# Shaping an antibody interface against ribosomal protein L7Ae

The target is ribosomal protein L7Ae from Acidaminococcaceae. The site of interest combines two helical regions with a loop and neighbouring strand residues, and offers a mixture of charged, polar and nonpolar surfaces.

Target sequence: MSEKDVAGALGLAQKAGKISSGDLGVKDALSGGKAKLLVIAADASPNTVKELKFLAEKASVPVISCMKRTELGLCIGKAPRAAVAVMDNGFAGLIMKKWNM

The binder is an antibody Fv, made of heavy-chain (HC) and light-chain (LC) variable domains.

Starting design: VH: EVQLQESGPSLVKPSQTLSLTCSVTGDSITSFRWSWIRKFPGNKLEYMGYIDHDGDTKYHPSLKSRISITRDTSKNQYYLQLNSVTTEDTATYYCARQNSPYWGQGTSVTVSS VL: DIVLTQSPATLSVTPGDSVSLSCRASQSVLFFLHWYQQKSHESPRLLIKYAMMSVSGIPSRFSGSGSGTDFTLSINSVETEDFGMYFCQQSFGSPSTFGGGTKLEIK

Folding the sequences together gives this model.
């Protein structure tokens, strides 16, 4: 897996308006059926990970763990983020492909 | 430990309604999606539909006119009703939590005169 | 409906062999492809989810790869308990569908 390639794909998705981030934004994307992939930072707190994995499973959304919070925020031009939701199948597929490499 | 168990008749006559129950323990059916899947003779699997945490359903289009999936949250059970059965509905029926390792053991149903 | 075509229909191997099972989708399902094992008189057992993600309790000799329309389940060094039926399932399209299965049997 290459975190640089995942970060690049997340940056493209953000530029295309297909990323939701921040606690409320991610939860809204999951509950509203817009999220297609959830990316959780490797250093997110255990309580955050547990809550978000539960919500993602409830919505049938795959979850990957990648990057630290600071890196995850940086790749989308934001402050540190515990998680981001990808709201487009095309970008979700690209990110998953990069993650699997 | 999540466990699912199917129950219902093993023999149903053509034109009747097949009714099955899935009893769930170790998890609440008001979370996740809960599915019915069947396996025909010859090892063909068919995803019949699901009921989600809000009680909303989605059905296989070929079954839509005769399938109903319902639940009783106080009993932590969900149900399959399949109307107007024919011998082509003979199969092993499974209940399962969607996209998870949790499946019932299956119940064999024969539709015959 | 999205058709999943599994090949070969039957695969005869000796324990210790490494094998690959194919699942091809009639249209892209991205990574929404899951693999199951089913032994005689048992329920299906989820092996791999979302094309390549491991499932807790599943031996590491099982791995998945692919995306879009072409998917592979690999079993490194088949063990005697691995013989049985293998199915792929897609959850991208509506309705969800299963492949026709591959029977893994002892040579």
């Amino acid at each position: 897996m290459s975190e640089k390639d995942v970060a690049g794909a997340l940056g493209l998705a953000q530029k295309a308006g297909k990323i939701s981030s921040g606690d409320l934004g991610v939860k809204d994307a999951l509950s509203g059926g817009k999220a297609k992939l959830l990316v959780i930072a490797a250093d997110a707190s255990p309580n955050t990970v547990k809550e978000l994995k539960f919500l993602a499973e409830k919505a049938s959304v795959p979850v990957i763990s990648c990057m630290k919070r600071t890196e995850l925020g940086l790749c989308i031009g934001k402050a540190p983020r515990a998680a981001v939701a990808v709201m487009d199948n095309g970008f979700a597929g690209l990110i998953m492909k990069k993650w699997n490499m | 430990e999540v466990q699912l168990q199917e129950s219902g008749p093993s023999l149903v006559k053509p034109s009747q309604t097949l009714s099955l129950t899935c009893s769930v323990t170790g998890d609440s059916i008001t979370s996740f999606r809960w599915s019915w899947i069947r396996k025909f003779p010859g090892n063909k699997l068919e995803y019949m539909g699901y009921i989600d945490h809000d009680g909303d359903t989605k059905y296989h289009p070929s079954l839509k006119s005769r399938i109903s999936i319902t639940r009783d949250t106080s009993k932590n059970q969900y149900y399959l009703q399949l109307n107007s059965v024919t011998t082509e509905d003979t199969a092993t029926y499974y209940c399962a939590r969607q996209n998870s390792p949790y499946w019932g053991q299956g119940t064999s149903v024969t539709v015959s005169s | 409906d999205i058709v999943l075509t599994q090949s070969p229909a039957t695969l005869s191997v000796t324990p210790g062999d490494s094998v690959s099972l194919s699942c091809r989708a009639s249209q892209s399902v991205l990574f929404f492809l899951h693999w199951y094992q089913q032994k005689s008189h048992e329920s299906p057992r989820l092996l791999i989810k979302y094309a390549m993600m491991s499932v807790s309790g599943i031996p590491s000799r099982f791995s998945g790869s692919g995306s879009g329309t072409d998917f592979t389940l690999s079993i490194n060094s088949v063990e005697t308990e691995d013989f049985g039926m293998y199915f792929c399932q897609q959850s991208f399209g509506s309705p969800s569908t299963f492949g026709g299965g591959t029977k893994l049997e002892i040579k």

All structures and outcomes here come from computation, and none has been measured. Residues are numbered sequentially along each chain, not by an antibody scheme. Each trial mutates the incumbent, the best design so far, and is compared with it.

## CDR-L2 and CDR-H3

Trial 1. What does LC Tyr50→Leu do to the starting design?

Result: Predicted affinity falls, and the tyrosine stays. Leucine is hydrophobic but lacks tyrosine's ring and hydroxyl. Neither design can be placed reliably on the target, so no particular contact explains the loss.

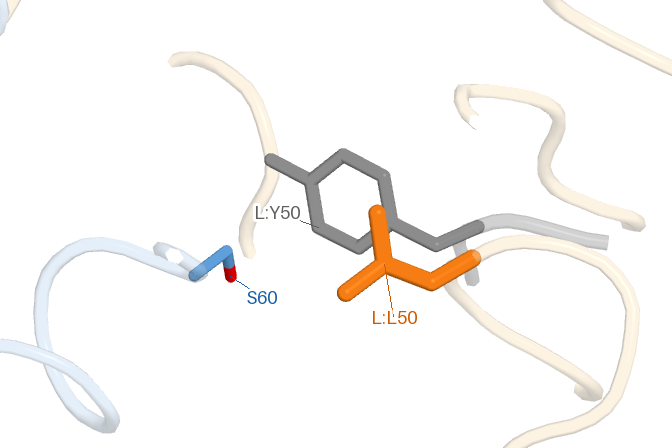
LC Tyr50→Leu, with the old binder laid onto the new pose, shows the old side chain in gray, the new one in orange and target Ser60 in blue. Here and below, any dashes link polar atoms that lie close in one sampled model; the discussion ignores those that don't recur across predictions.

Trial 2. How does HC Asn99→Ile fare in CDR-H3?

Result: It scores about level with the incumbent and is not kept. A polar amide becomes a branched hydrocarbon, but the binding position remains uncertain with either.

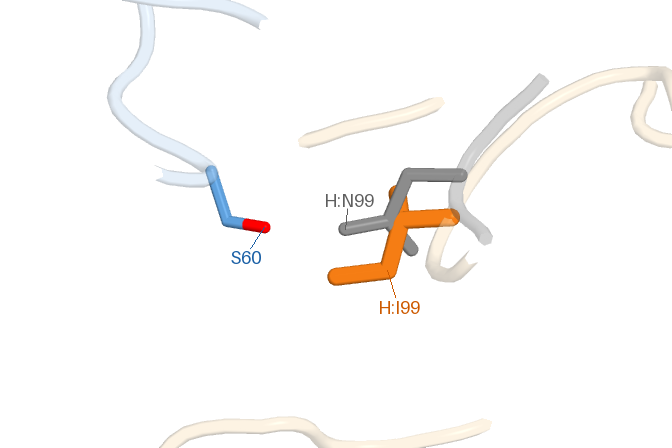
HC Asn99→Ile is shown with target Ser60.

## CDR-L1 and CDR-H1

Trial 3. What follows from LC Phe32→His in CDR-L1?

Result: The variant is a better predicted binder and becomes the incumbent. The antibody now has a credible position on the target. Histidine's smaller, more polar ring makes no consistent contact there, however, so direct interactions do not explain the gain.

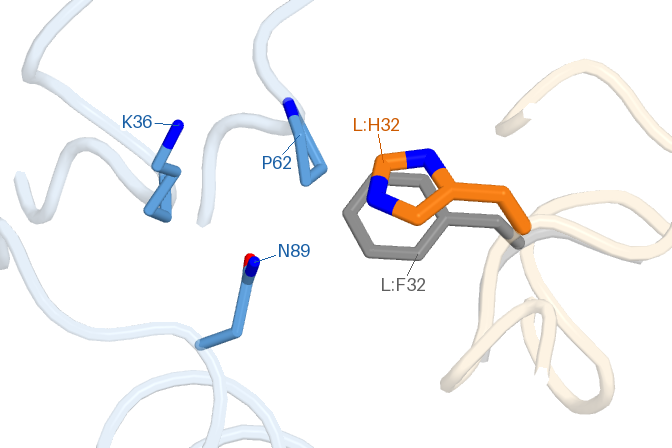
LC Phe32→His appears with target Lys36, Pro62 and Asn89.

Trial 4. In the same loop, what is the effect of LC Leu30→Phe?

Result: Predicted affinity rises sharply, and the mutation is carried forward. Leucine rests against target Asn89, whereas phenylalanine covers both Asn89 and Gly90. LC His32 also gains a hydrogen bond to target Asn89. Glycine has no side chain to shield the helix backbone, so a flat ring can lie close to it. That fit plausibly steadies the loop and helps the histidine reach its partner.

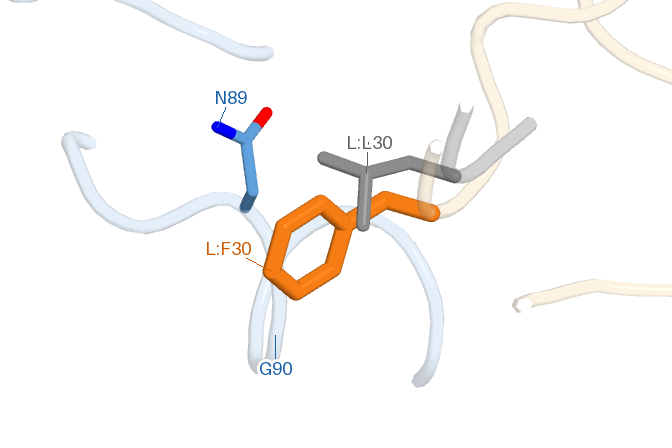
LC Leu30→Phe is shown beside target Asn89 and Gly90.

Trial 5. What happens with HC Ser31→Asp in CDR-H1?

Result: Predicted affinity is essentially unchanged, and the incumbent stands. Serine only grazes target Phe54, while aspartate packs against it and forms a salt bridge with target Lys58. A charge pair on a protein surface must compete with water, which may be why the added contact brings no clear benefit.

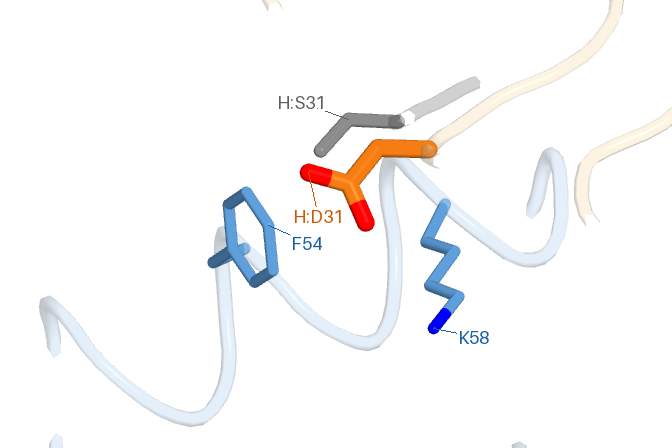
HC Ser31→Asp is drawn with target Phe54 and Lys58.

Trial 6. How does the complex respond to LC Phe30→Ser?

Result: The mutation is predicted to destabilize the complex greatly and is discarded. The small, polar serine keeps no steady hold on target Asn89 or Gly90. LC Met53 picks up a contact with target Val63, but this apparently cannot replace the surface that the ring covers.

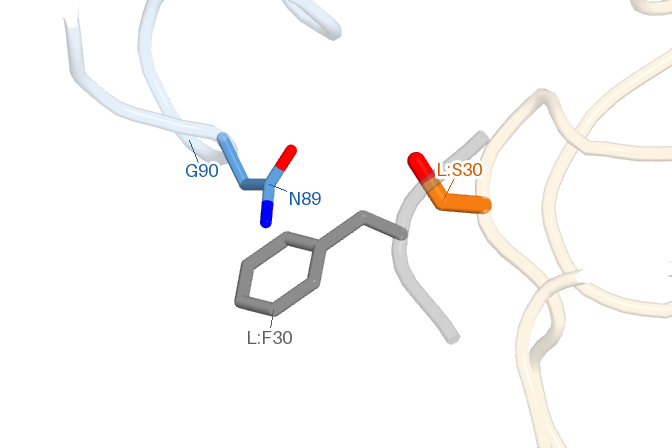
LC Phe30→Ser appears with target Asn89 and Gly90.

## Around target Pro62 and Met96

Trial 7. What comes of combining HC Arg33→Glu, HC His53→Glu, LC Tyr50→Phe and LC Met53→Phe?

Result: The combination scores far below the incumbent and is dropped. The antibody binds in a different orientation. HC position 33 trades a glancing contact with target Ser60 for one with Lys36. HC position 53, in CDR-H2, leaves target Lys58 to pack and form a salt bridge with Lys34.

In CDR-L2, LC Phe50 still meets target Pro62 and adds Met96, but it lacks tyrosine's hydrogen bond to the target Ser60 backbone. LC position 53 moves from target Met96 to Pro62. The missing hydroxyl or the added negative charge could favor the rearrangement, but their effects cannot be separated.

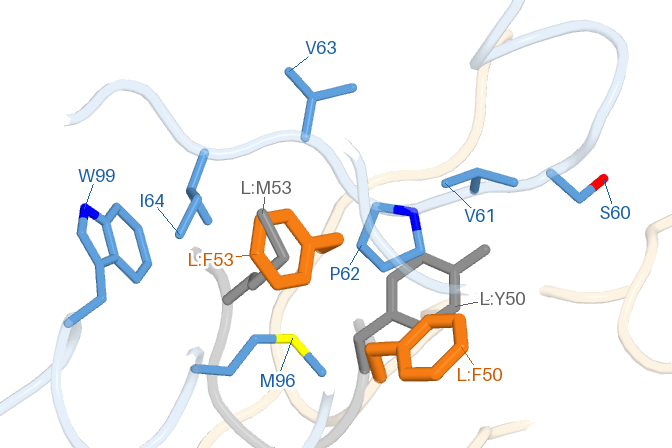
LC Tyr50→Phe and LC Met53→Phe are shown with target residues including Ser60, Pro62 and Met96.

Trial 8. How do HC Ser100→Gly, LC Phe31→Met, LC Met52→Ser and LC Met53→Arg perform together?

Result: They make a much poorer predicted binder, and none is retained. In the incumbent, LC Phe31 lies against target Pro62, Ala92, Gly93 and Met96. LC Met52 touches target Met96 and Asn100, LC Met53 also meets Met96, and HC Ser100 has no regular partner. The variant has no dependable binding position. Disrupting the nonpolar cluster around target Met96 is a plausible cause, although no single mutation can be blamed.

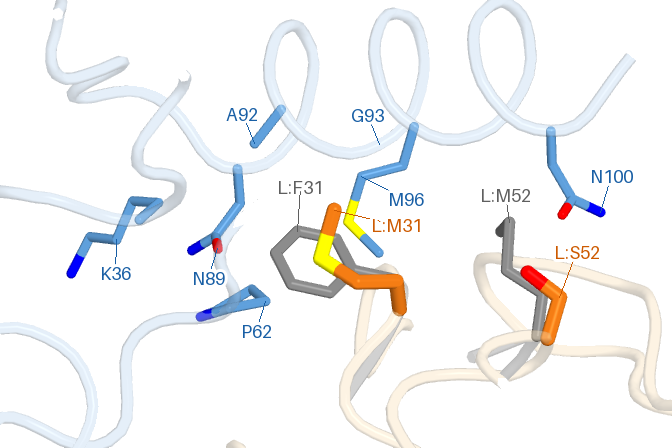
LC Phe31→Met and LC Met52→Ser, with the variant laid onto the earlier design's pose, appear with target residues including Pro62, Met96 and Asn100.

## CDR-L3 and CDR-H1

Trial 9. What does LC Pro95→Ile change in CDR-L3?

Result: Predicted affinity holds about steady, and proline remains. Neither residue makes lasting contact with the target, which fits the lack of effect.

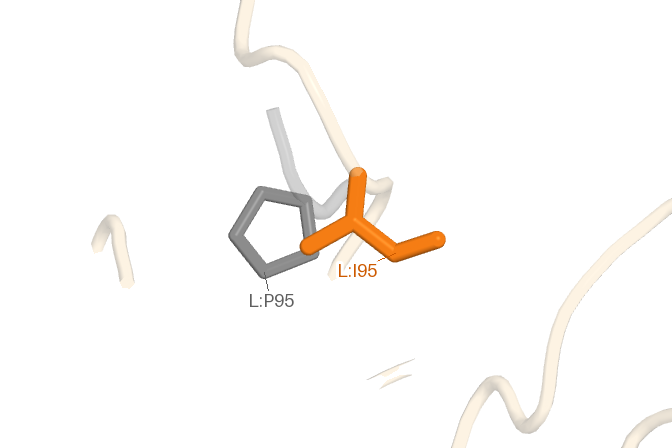
LC Pro95→Ile is shown with no target residue close enough to draw.

Trial 10. Where does HC Ser31→Thr leave the design?

Result: It scores roughly the same as the incumbent, which stays. Threonine's extra methyl group turns a faint touch on target Phe54 into packing. As with aspartate, closer contact at this position does not yield a predicted gain.

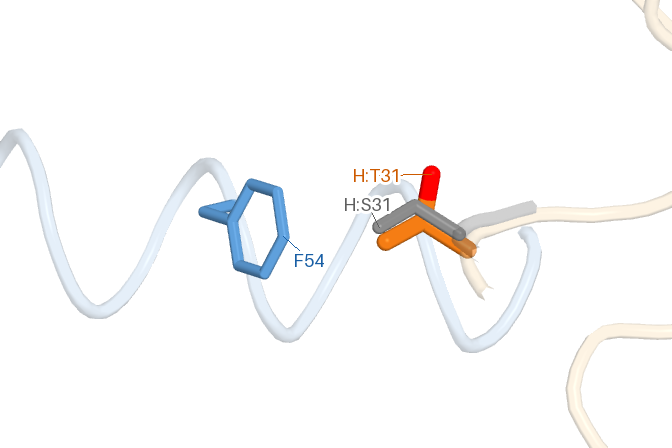
HC Ser31→Thr is drawn beside target Phe54.

## The light-chain rings and the heavy-chain loops

Trial 11. What is the joint effect of HC His53→Asp, LC Phe30→Tyr, LC Phe31→Lys and LC His32→Phe?

Result: Predicted affinity falls steeply, and the set is rejected. The antibody can no longer be placed with confidence. In the incumbent, HC His53 leans on target Lys58, LC Phe30 covers target Asn89 and Gly90, and LC His32 hydrogen-bonds to Asn89. A phenylalanine side chain cannot make that bond, and LC Lys31 brings a charge to the position facing the largely nonpolar patch at target Pro62 and Met96. Either could contribute, but this trial isolates neither.

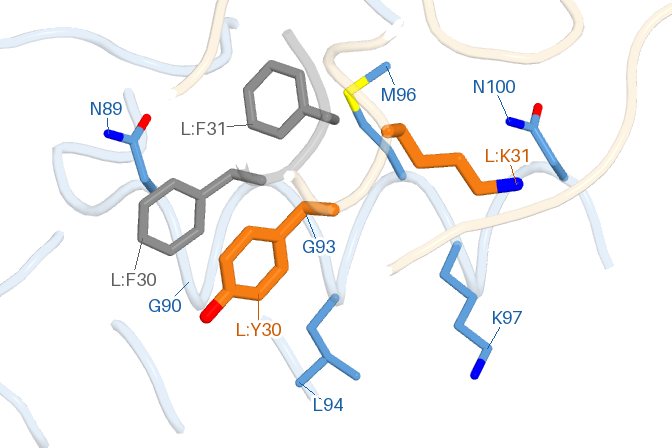
LC Phe31→Lys and LC Phe30→Tyr appear with target residues including Asn89, Gly90, Gly93 and Met96.

Trial 12. What does LC Phe31→Val do on its own?

Result: The variant is a poorer predicted binder, so phenylalanine stays. Valine keeps the contact with target Met96 but loses Pro62, Ala92 and Gly93. Being hydrophobic seems insufficient here: the side chain probably also needs the reach to span the target's loop and helix.

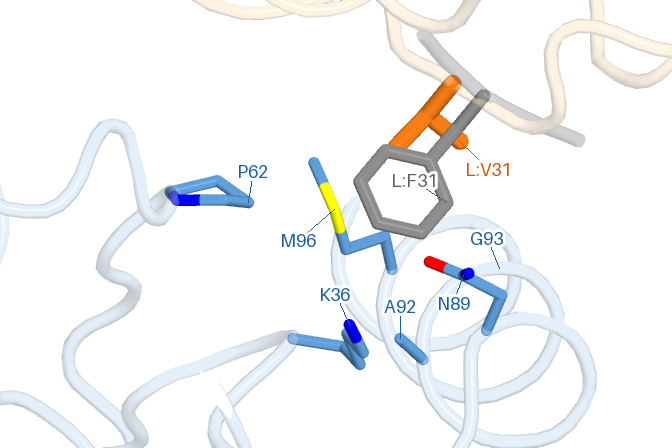
LC Phe31→Val is shown with target residues including Pro62, Ala92, Gly93 and Met96.

Trial 13. How does LC Phe30→Ala compare with the incumbent?

Result: It scores far below and is set aside. Alanine still touches target Asn89 but no longer reaches Gly90. The hydrogen bond from LC His32 to target Asn89 disappears, as does the packing of HC Phe32 against target Lys58.

Other contacts form: HC Asn99 hydrogen-bonds to target Ser60, while LC Met52 packs against target Lys97 and makes a backbone hydrogen bond to Asn100. These do not make up the loss. The ring at LC position 30 appears to supply packing of its own and to help position other parts of the interface.

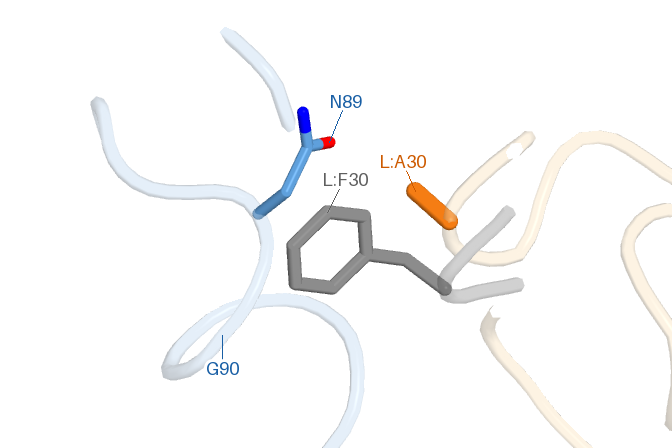
LC Phe30→Ala is drawn with target Asn89 and Gly90.

Trial 14. What if LC Phe30→Ala comes with HC Ser31→Tyr, HC His53→Trp and HC Asn99→Tyr?

Result: The set is predicted to destabilize the complex severely and is not adopted. HC Tyr31 packs against target Phe54 and Lys58, where serine only brushes Phe54. HC Trp53 meets target Lys58 and HC Tyr99 skims target Ser60, much as their predecessors do. LC Met52 and LC Met53 gain contacts with target Lys97 and Pro62, respectively.

LC Ala30 again touches target Asn89 and misses Gly90. Since that mutation is very costly alone, it probably explains much of the loss, and the added heavy-chain rings do not rescue it.

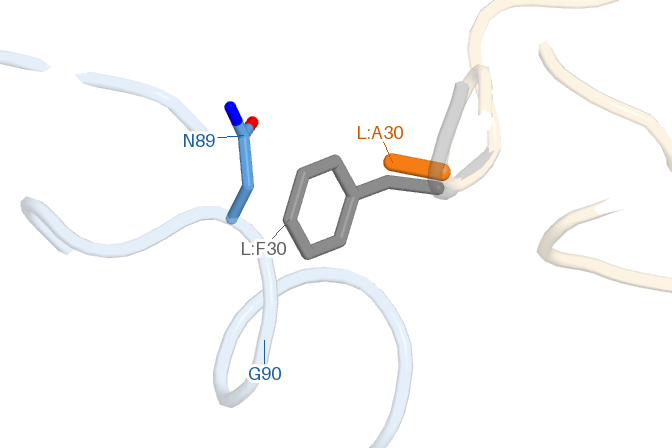
LC Phe30→Ala in the combined variant appears with target Asn89 and Gly90.

Trial 15. What happens when CDR-L2 carries LC Tyr50→Arg?

Result: Predicted affinity falls a long way, and tyrosine is retained. Its ring packs against target Pro62 while it hydrogen-bonds to the backbone of target Ser60. With arginine, no reliable binding position emerges. Arginine can donate hydrogen bonds, but its flexible, charged side chain probably cannot reproduce this geometry. The loss with leucine in trial 1 also fits a preference for tyrosine's shape and hydroxyl.

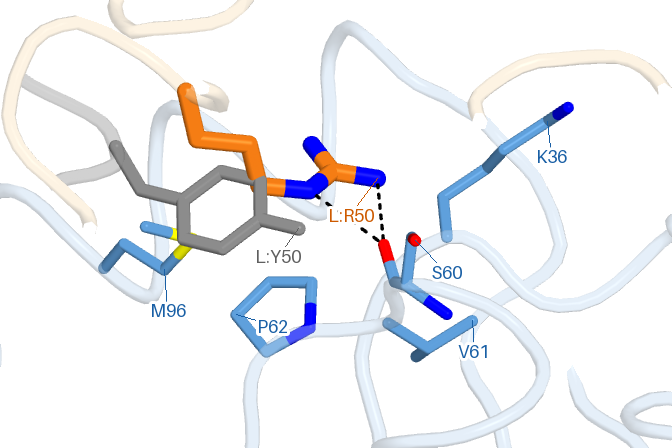
LC Tyr50→Arg is shown with target Lys36, Ser60, Val61, Pro62 and Met96.

Trial 16. How does LC Phe30→Tyr fare by itself?

Result: It is about as good a predicted binder as the incumbent, which keeps its place. Tyrosine preserves the packing against target Asn89 and Gly90, and LC Met52 gains a contact with target Lys97. Alongside leucine, serine and alanine, this suggests that the aromatic ring is what counts and that a hydroxyl is simply tolerated. It also makes this mutation an unlikely sole cause of the loss in trial 11.

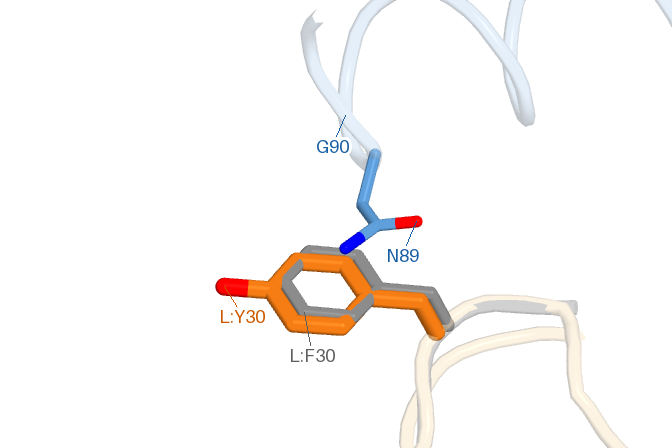
LC Phe30→Tyr is drawn beside target Asn89 and Gly90.

## Spanning target Lys58 and Asn89

Trial 17. What do HC Ser31→Asp, HC Arg33→Lys, HC Ser100→Gly and LC His32→Tyr do together?

Result: The variant scores above the incumbent and replaces it, carrying all four mutations forward. LC Tyr32 keeps the hydrogen bond to target Asn89 and adds packing against it. HC Asp31 exchanges serine's light touch on target Phe54 for a salt bridge with Lys58. HC Lys33 gives up arginine's marginal contact with target Ser60, and HC position 100 still has no steady partner. HC His53 loses contact with target Lys58, and LC Met53 with target Met96.

The larger hydrogen-bonding ring of LC Tyr32 is a plausible contributor, particularly as HC Asp31 alone changes little in trial 5. Even so, the gain can be credited only to the group.

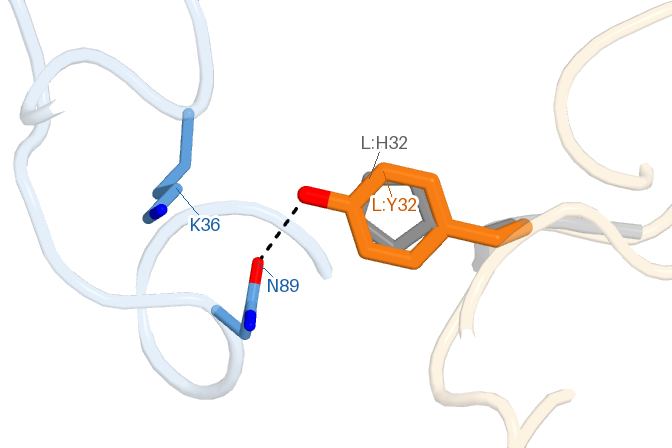
LC His32→Tyr appears with target Lys36 and Asn89.

Trial 18. What is the outcome of HC Phe32→Val, LC Phe30→Leu, LC Tyr32→Asp and LC Tyr50→His?

Result: This is a far poorer predicted binder, and the incumbent stands. The antibody shifts on the target. HC Phe32 packs against target Phe54, Glu57 and Lys58, whereas valine meets Lys58 and Ala59. LC Leu30 keeps target Asn89 but loses Gly90, and LC Asp32 scarcely reaches Asn89. LC His50 preserves both the bond to the target Ser60 backbone and the packing against Pro62.

The unchanged LC Phe31 loses target Pro62, Asn89 and Ala92. Meanwhile, HC Asp27 gains a salt bridge with target Lys58, HC Arg97 packs against the same lysine, and HC His53 meets target Gly32. Removing several rings at once probably costs more fit than these contacts restore, though each mutation's share is unknown.

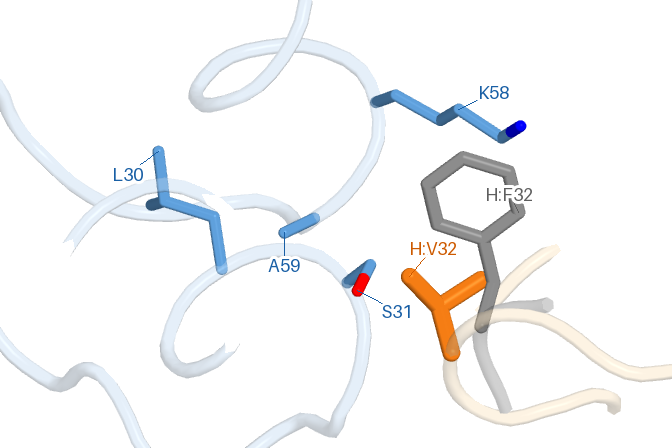
HC Phe32→Val, with the old binder laid onto the new pose, is shown with target Leu30, Ser31, Lys58 and Ala59.

## The whole interface

The best design is the one from trial 17, a far better predicted binder than the start, with a confidently modelled interface. It differs from the start by HC Ser31→Asp, HC Arg33→Lys, HC Ser100→Gly, LC Leu30→Phe and LC Phe32→Tyr.

Final design: VH: EVQLQESGPSLVKPSQTLSLTCSVTGDSITDFKWSWIRKFPGNKLEYMGYIDHDGDTKYHPSLKSRISITRDTSKNQYYLQLNSVTTEDTATYYCARQNGPYWGQGTSVTVSS VL: DIVLTQSPATLSVTPGDSVSLSCRASQSVFFYLHWYQQKSHESPRLLIKYAMMSVSGIPSRFSGSGSGTDFTLSINSVETEDFGMYFCQQSFGSPSTFGGGTKLEIK

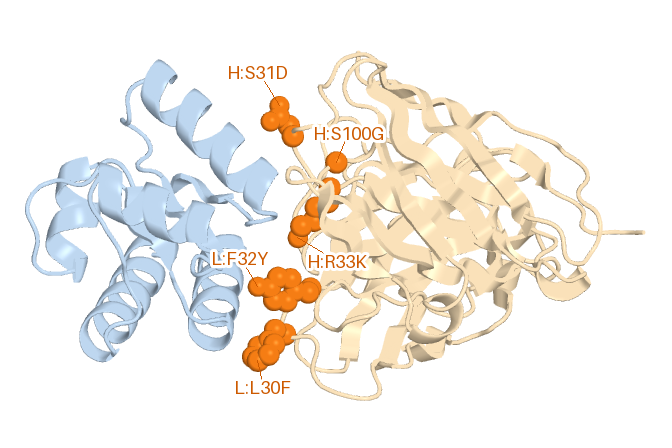
The whole final complex shows the target in pale blue, the binder in pale orange and the side chains that differ from the start as orange spheres.

The predictions favor a run of aromatic residues in CDR-L1. LC position 30 needs a ring, phenylalanine or tyrosine, over target Asn89 and Gly90. LC position 31 favors phenylalanine, broad enough to link target Pro62 with Asn89, Ala92, Gly93 and Met96. LC position 32 appears to suit a ring that can hydrogen-bond to target Asn89, with tyrosine in the best combination.

In CDR-L2, they favor LC Tyr50 against target Pro62 and the Ser60 backbone. Nearby, LC Met52 packs against target Met96, Lys97 and Asn100, and LC Met53 against target Pro62, although neither methionine is tested alone.

The heavy chain pairs packing with complementary charge. HC Phe32 lies against target Phe54, Glu57 and Lys58, while HC Asp31 and HC Arg97 form salt bridges with target Lys58 and Glu57, respectively. HC Asn99 hydrogen-bonds to target Ser60. The individual value of these contacts is less well established.

The predictions argue against small or aliphatic residues at LC position 30, a short side chain such as valine at LC position 31, and leucine or arginine at LC position 50. They favor keeping the light-chain rings in place, since new contacts elsewhere do not compensate for losing them in these trials.